Variants of a minibinder against alkylmercury lyase

The target was alkylmercury lyase from Pseudomonadota: MKLAPYILERLTSVNRTNGTADLLVPLLRELAKGRPVSRTTLAGILDWPAERVAAVLEQATSTEYDKDGNIIGYGLTLRETSYVFEIDDRRLYAWCALDTLIFPALIGRTARVSSHCAATGAPVSLTVSPSEIQAVEPAGMAVSLVLPQEAADVRQSFCSGTVANSRW

The starting binder was: PKYRLKELARIKEGNDTLFIYAILDENGNVVGVAYVLIREEDGKEYPAAGTEGKIDDPTIAEKAIKKALEALN

Predicted complex (target, then binder):
């Protein structure tokens, strides 16, 4: 996977121009509580008409819902994935490795993150706070980003790809 | 409102380097994230940047680019 196409798509996404940027952080914060989020609750938090919430979510076609139509996943998810994202003893999950690195800053919460190295299968873990990453095991772990649309839904790995020059 | 940028991660893949910054307000609260992707090609640097979160400084992405380029040099 090439890092640049994934990041450029994220930066130029239509989501950034039609209300999705305003929706992201409030929705992540509600999902972090560990319960499905109704569209009515979300509309109230955003102070938006219900039709605006529906229109924005319709354009976000990857959004996950339960059988009652409540939101269970939007980058951060209640559905089990390979990226465990634990907040205050609540076991949540993320769609990809990058999400685990950025969501703590967006929601203002520290998370314990765990997954497995794609190359070796060995367990990996780290603690991600709003302002730093720490307790990385194994030490010196590199993060590789995989373009979600072109590969399996669990293709991101903390250990595959090129060596990162990050300070963690 | 003035914002500060704190580097969270730096990920290199081939000729591309991705910087991830926490965006901090004047009180030290994290209010968003900035991404800066820098591609090196033929001795030149080609940046792209954006943010997530409600940031009311329209120049914040340009500031993030400047910070990332300084960190590479």
């Amino acid at each position: 996977m090439k890092l640049a196409p994934y990041i450029l798509e994220r930066l130029t996404s239509v989501n950034r121009t039609n209300g999705t940027a305003d929706l992201l952080v409030p929705l992540l914060r509600e999902l972090a509580k560990g319960r499905p989020v109704s569209r009515t609750t979300l509309a109230g938090i955003l102070d938006w008409p219900a039709e605006r919430v529906a229109a924005v979510l319709e354009q976000a076609t990857s959004t996950e819902y339960d059988k009652d139509g409540n939101i269970i996943g939007y980058g951060l998810t209640l559905r089990e994935t390979s990226y465990v994202f634990e907040i205050d003893d609540r076991r949540l999950y993320a769609w990809c490795a990058l999400d685990t690195l950025i969501f703590p800053a967006l929601i203002g919460r520290t998370a314990r993150v765990s997954s497995h190295c794609a190359a070796t299968g060995a367990p990996v873990s780290l603690t991600v706070s709003p302002s730093e990453i720490q307790a990385v095991e194994p030490a010196g772990m590199a993060v590789s980003l995989v373009l979600p649309q072109e590969a399996a839904d669990v293709r991101q790995s903390f250990c595959s790809g090129t060596v990162a020059n990050s300070r963690w | 409102p003035k914002y500060r940028l704190k580097e969270l991660a730096r990920i290199k893949e081939g000729n591309d380097t991705l910087f991830i910054y926490a965006i901090l307000d004047e009180n030290g609260n994290v209010v968003g994230v900035a991404y800066v992707l820098i591609r090196e090609e033929d001795g030149k640097e080609y940046p792209a940047a954006g943010t997530e979160g409600k940031i009311d400084d329209p120049t914040i992405a340009e500031k993030a680019i400047k910070k990332a380029l300084e960190a590479l040099n």

All structures and binding effects described here were computed, and none was measured.

The first mutant put phenylalanine in place of the binder's Asp16, a second-strand residue that grazed target Ala4. Predicted affinity fell sharply. No reliable pose emerged, so the contacts could not explain why.

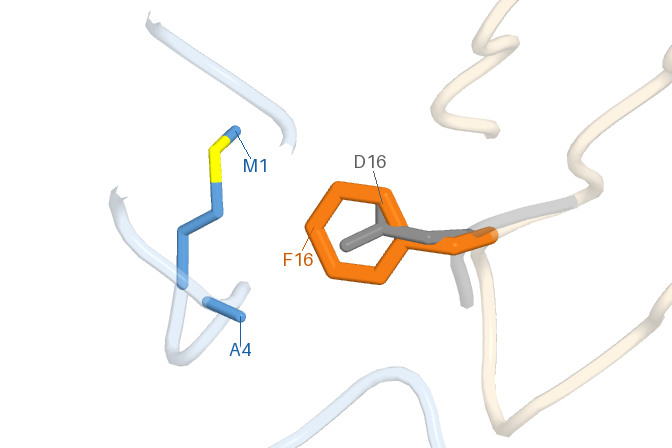
Phenylalanine in place of Asp16 near target Met1 and Ala4, with the old side chain gray, the new one orange and target residues blue. The close-ups each come from a single predicted structure, whose polar contacts are dashed; the discussion ignores those that don't recur across predictions.

Next came leucine in place of Lys6 and arginine in place of Glu52. Lys6 had hydrogen-bonded to the backbone of target Ser131, and Glu52 had formed a salt bridge with target Arg10. The pair was expected to hurt. The binder's placement became uncertain, although a lost hydrogen bond and charge repulsion were both plausible causes.

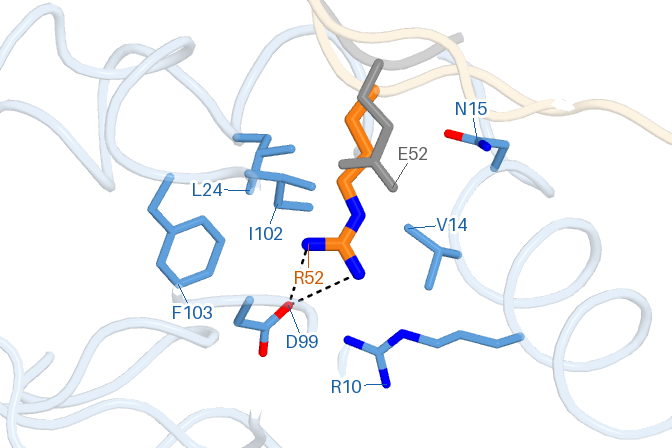
Arginine in place of Glu52, with target Arg10, Val14 and Leu24.

Tryptophan in place of Glu7 was combined with phenylalanine in place of Gly53. The glutamate had brushed target Arg167, and the loop glycine target Val25 and Leu106. This mutant was predicted to bind far more weakly. It could not be placed with confidence; perhaps one of the rings lacked room.

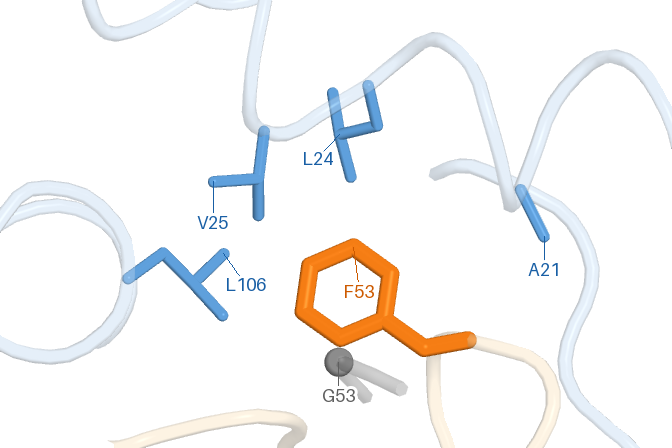
Phenylalanine in place of Gly53, with target Val25 and Leu106.

Another mutant carried valine in place of Glu7, near target Arg167, and tryptophan in place of binder Leu8, which had rested against target Ser131. The edits were predicted to destabilize the complex severely. Without a dependable structure, neither could be singled out.

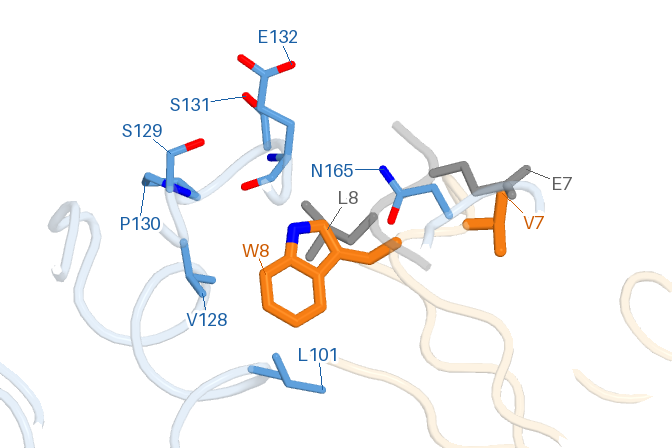
Tryptophan in place of Leu8 and valine in place of Glu7, with target Pro130, Ser131 and Glu132.

On the fourth strand, glutamate went in place of Gly50, which had skimmed target Leu11, and leucine in place of Glu52, the partner of target Arg10 and Leu24. Predicted affinity fell. The pose was unresolved, but a charge beside a target leucine may have been costly.

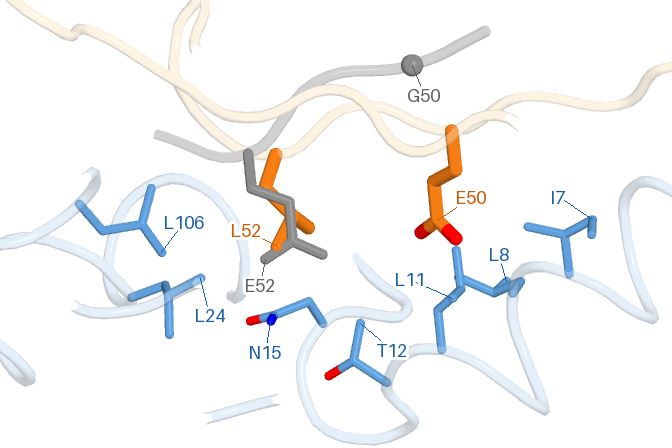
Leucine in place of Glu52 and glutamate in place of Gly50, with target Leu11 and Leu24.

Serine in place of Ala22 altered a second-strand residue in marginal contact with target Pro130. This was predicted to improve binding greatly, and the mutant replaced the starting design as the current lead. Ser22 hydrogen-bonded to that proline's backbone, while binder Leu8 gained contact with target Ile133. The hydroxyl probably supplied an anchor at little cost in bulk.

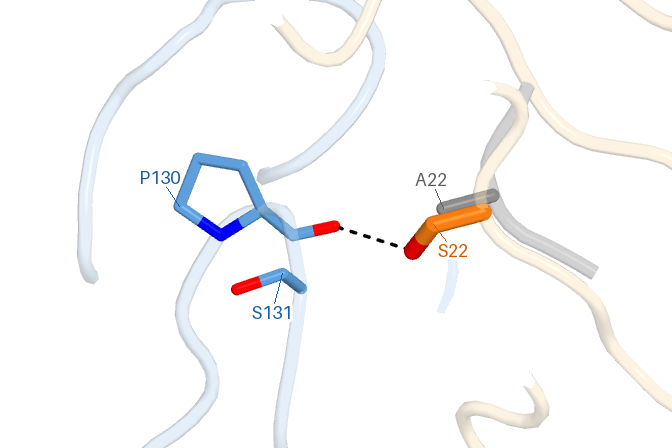
Serine in place of Ala22, with target Pro130 and Ser131.

Onto that lead went alanine in place of Glu13 and leucine in place of Glu52. There, Glu13 had touched target Leu3 and hydrogen-bonded to target Ser144, while Glu52 lay against target Leu106. Predicted affinity rose, and both edits were kept. In a shifted pose, Ala13 met target Leu3 and Leu145, and Leu52 stayed on target Leu106. Binder Asp16 gained a hydrogen bond to the backbone of target Leu3 and binder Ala48 reached target Leu8, though binder Val33 left target Ile102. Nonpolar side chains may have suited these leucine-rich patches better, but neither edit was tested alone.

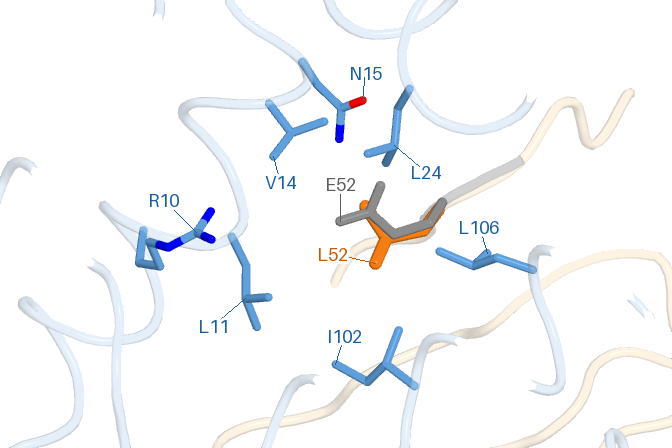
Leucine in place of Glu52, with target Arg10, Leu24 and Leu106.

Threonine in place of Lys12 came with valine in place of Leu18. The lysine had lain loosely along target Val143 to Leu145, and the leucine against target Leu98. Together they were predicted to impair binding. Thr12 held no steady contact, Val18 met target Phe158, and binder Ala13 and Asp16 let go of target Leu3, which may explain the decline.

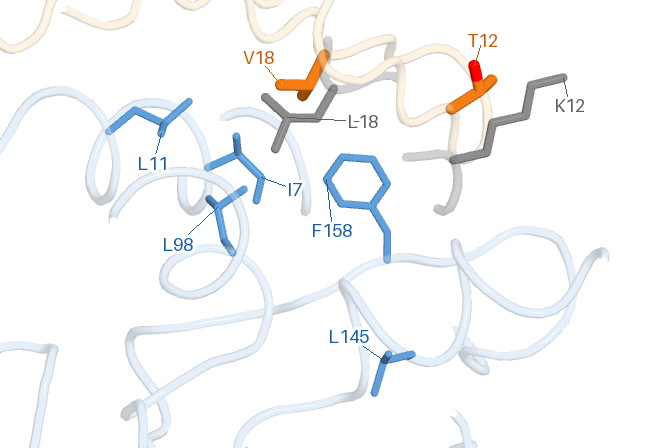
Valine in place of Leu18 and threonine in place of Lys12, with target Leu98, Leu145 and Phe158.

The next mutant had methionine in place of Ile20, which sat against target Leu101 and Ile102, and asparagine in place of Lys54, which formed a salt bridge with target Asp22. It was predicted to bind more weakly. Met20 kept the old contacts and added target Leu98, but Asn54 found no lasting partner. Losing the charge pair, or introducing a more flexible side chain, may have outweighed the extra packing.

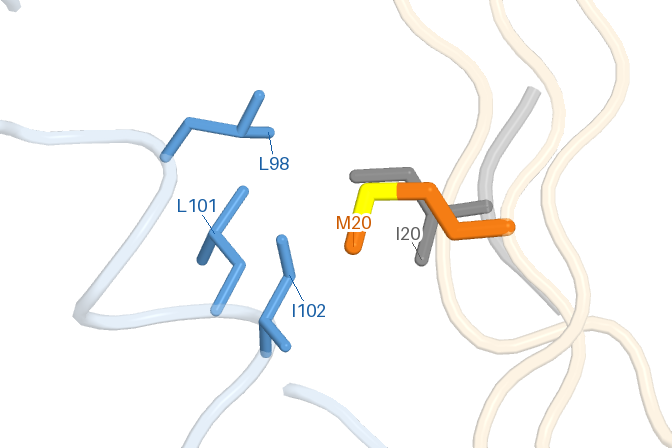
Methionine in place of Ile20, with target Leu98, Leu101 and Ile102.

Alanine in place of Thr51 changed a residue whose backbone hydrogen-bonded to target Asn15. The edit was expected to hurt badly. The pose moved, Ala51 had no persistent contact, and binder Ala13 and Asp16 lost target Leu3. Since alanine retains the same backbone, the effect was probably indirect: the branched threonine may have kept its strand in shape.

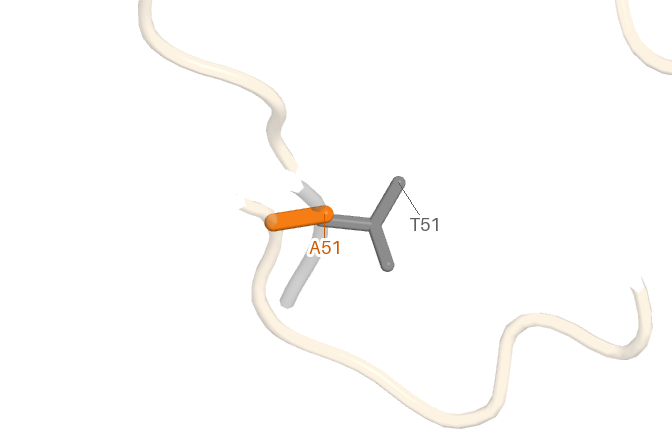
Alanine in place of Thr51, with no target residue near enough to draw.

Serine in place of Ile11 was paired with leucine in place of Tyr35. The isoleucine had covered target Val143, Ser144 and Leu145, and the tyrosine had leaned on target Leu11. These edits were predicted to stabilize the complex, and both entered the current lead. Ser11 hydrogen-bonded to the backbone of target Val143 and Leu145, while Leu35 only grazed target Leu98 and Ile102. Binder Ile20 reached target Leu98 and binder Val33 regained target Ile102, although binder Ala13 and Asp16 released target Leu3. The smaller residues may together have let the sheet settle closer.

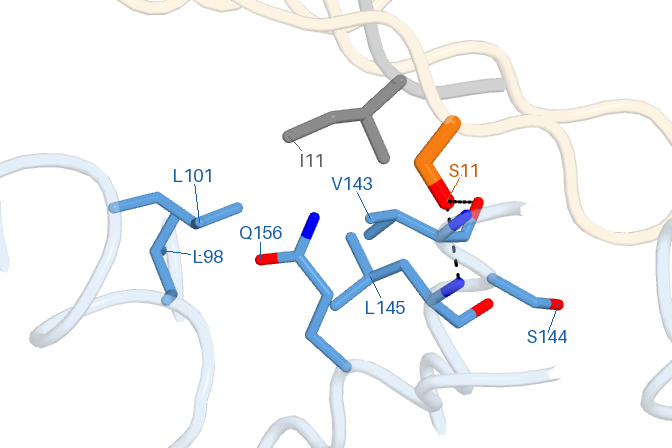
Serine in place of Ile11, with target Val143, Ser144 and Leu145.

Glutamate was then tried in place of binder Arg10, which lightly touched target Val143. Predicted affinity was essentially unchanged, and the edit was not kept. Glu10 formed a salt bridge with target Arg167 while binder Glu41 lost its own with target Lys2, possibly an even trade.

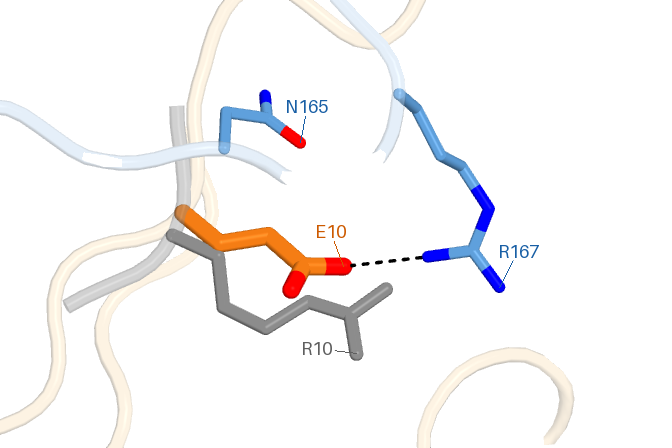
Glutamate in place of binder Arg10, with target Asn165 and Arg167.

Leucine in place of Val30 accompanied phenylalanine in place of Leu37. The loop valine had nestled among target Ala105, Pro130 and Ser131, and Leu37 against target Ala4 and Leu147. Predicted affinity fell steeply. Leu30 retained only the proline, and Phe37 exchanged target Leu147 for target Leu8. Hydrogen bonds from binder Lys6 to target Ser131 and from binder Ser11 to target Leu145 disappeared, suggesting that the added bulk pried the surfaces apart.

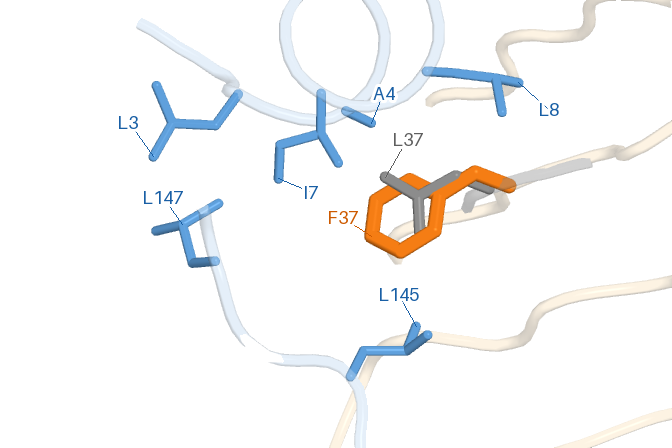
Phenylalanine in place of Leu37, with target Ala4, Leu8 and Leu147.

A single edit put isoleucine in place of Val30, again beside target Ala105, Pro130 and Ser131. It was predicted to impair binding. Ile30 kept those neighbors, so local contacts did not explain the result. Elsewhere, binder Glu41 lost its salt bridge with target Lys2, perhaps because the larger residue nudged the binder.

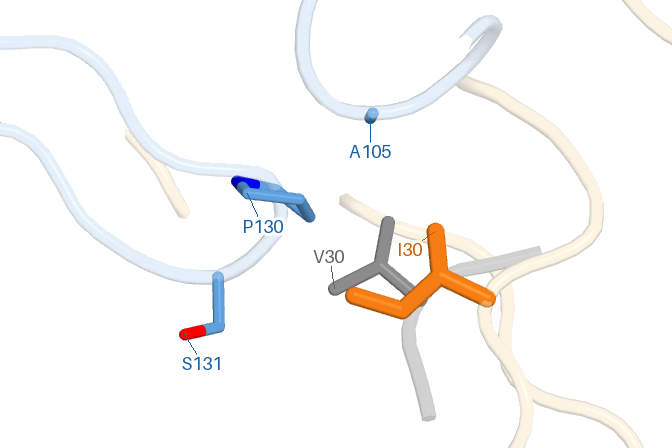
Isoleucine in place of Val30, with target Ala105, Pro130 and Ser131.

Proline in place of binder Arg10 was joined by valine in place of Leu18. The arginine had made glancing contact with target Val143, and the leucine with target Leu98 and Leu145. The mutant was predicted to bind much more weakly. Pro10 had no stable partner, and Val18 rested on target Leu145. Proline lacks a backbone amide hydrogen and may have disrupted the first strand, though the valine could have contributed.

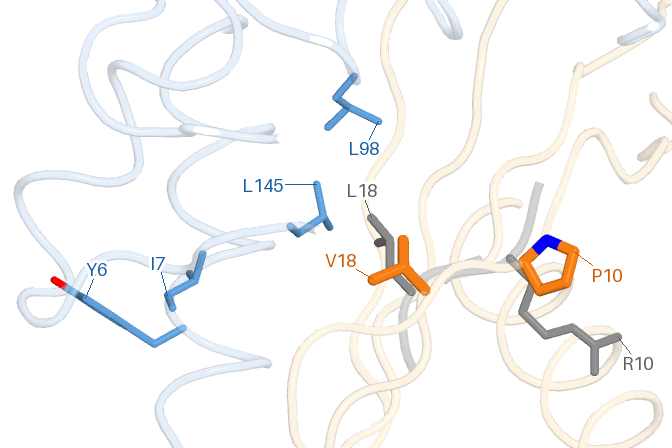
Valine in place of Leu18 and proline in place of Arg10, with target Leu98 and Leu145.

Histidine in place of Leu18 came with phenylalanine in place of Leu35. Both leucines had brushed target Leu98, the former also target Leu145 and the latter target Ile102. The combination was predicted to destabilize the complex greatly. His18 met target Leu145, and Phe35 pressed against target Leu98, Ile102 and Phe158, but binder Leu37 lost target Ala4 and binder Glu41 its salt bridge. Crowding, or a polar ring in a greasy patch, may have been responsible.

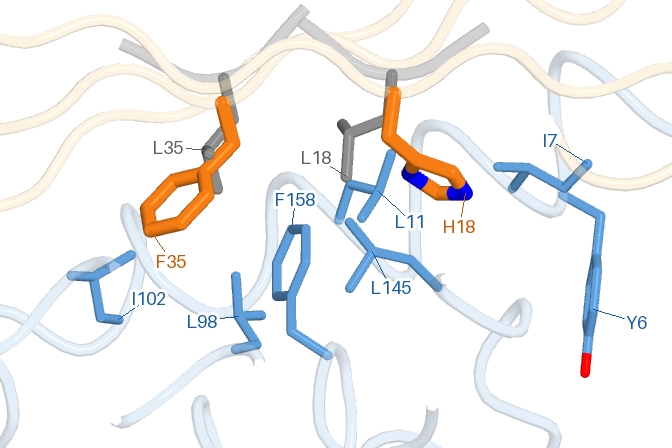
Phenylalanine in place of Leu35 and histidine in place of Leu18, with target Leu98, Ile102, Leu145 and Phe158.

The best design overall carried Ser11, Ala13, Ser22, Leu35 and Leu52, had a confidently modelled interface, and was predicted to bind far more tightly than the start: PKYRLKELARSKAGNDTLFIYSILDENGNVVGVALVLIREEDGKEYPAAGTLGKIDDPTIAEKAIKKALEALN

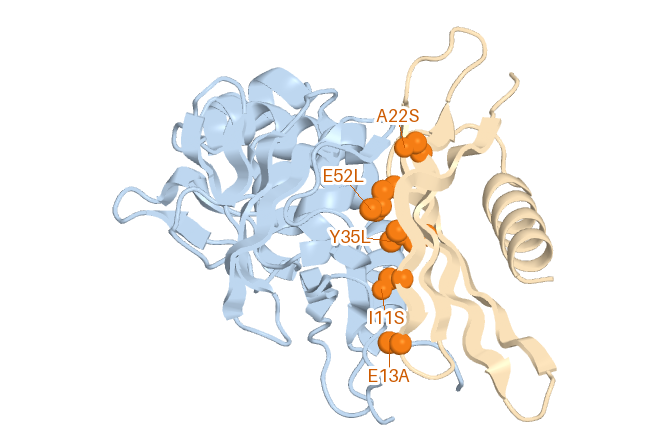
The final complex, with the target pale blue, the binder pale orange and side chains that differ from the start as orange spheres.

The predictions favored a binder sheet that combined hydrophobic packing with hydrogen bonds to the target's backbone. Those bonds ran from Ser22 to target Pro130, from Lys6 to target Ser131, and from Ser11 to target Val143 and Leu145; only Ser22's benefit was isolated. Aliphatic side chains supplied most of the packing: Ile20, Val33 and Leu52 along the target's helical surface from Leu98 to Leu106, Leu8 against target Ser131 to Ile133, Leu37 against target Ala4 and Leu147, and a compact Val30 by target Ala105 and Pro130. The binder's acidic Glu41 and aromatic Tyr46 held target Lys2.

The predictions argued against enlarging binder Val30, trimming Thr51 to alanine or putting phenylalanine at position 16. Less certainly, because the edits came in pairs, they also disfavored other new aromatic rings, proline in the first strand and removal of Lys6 or Lys54.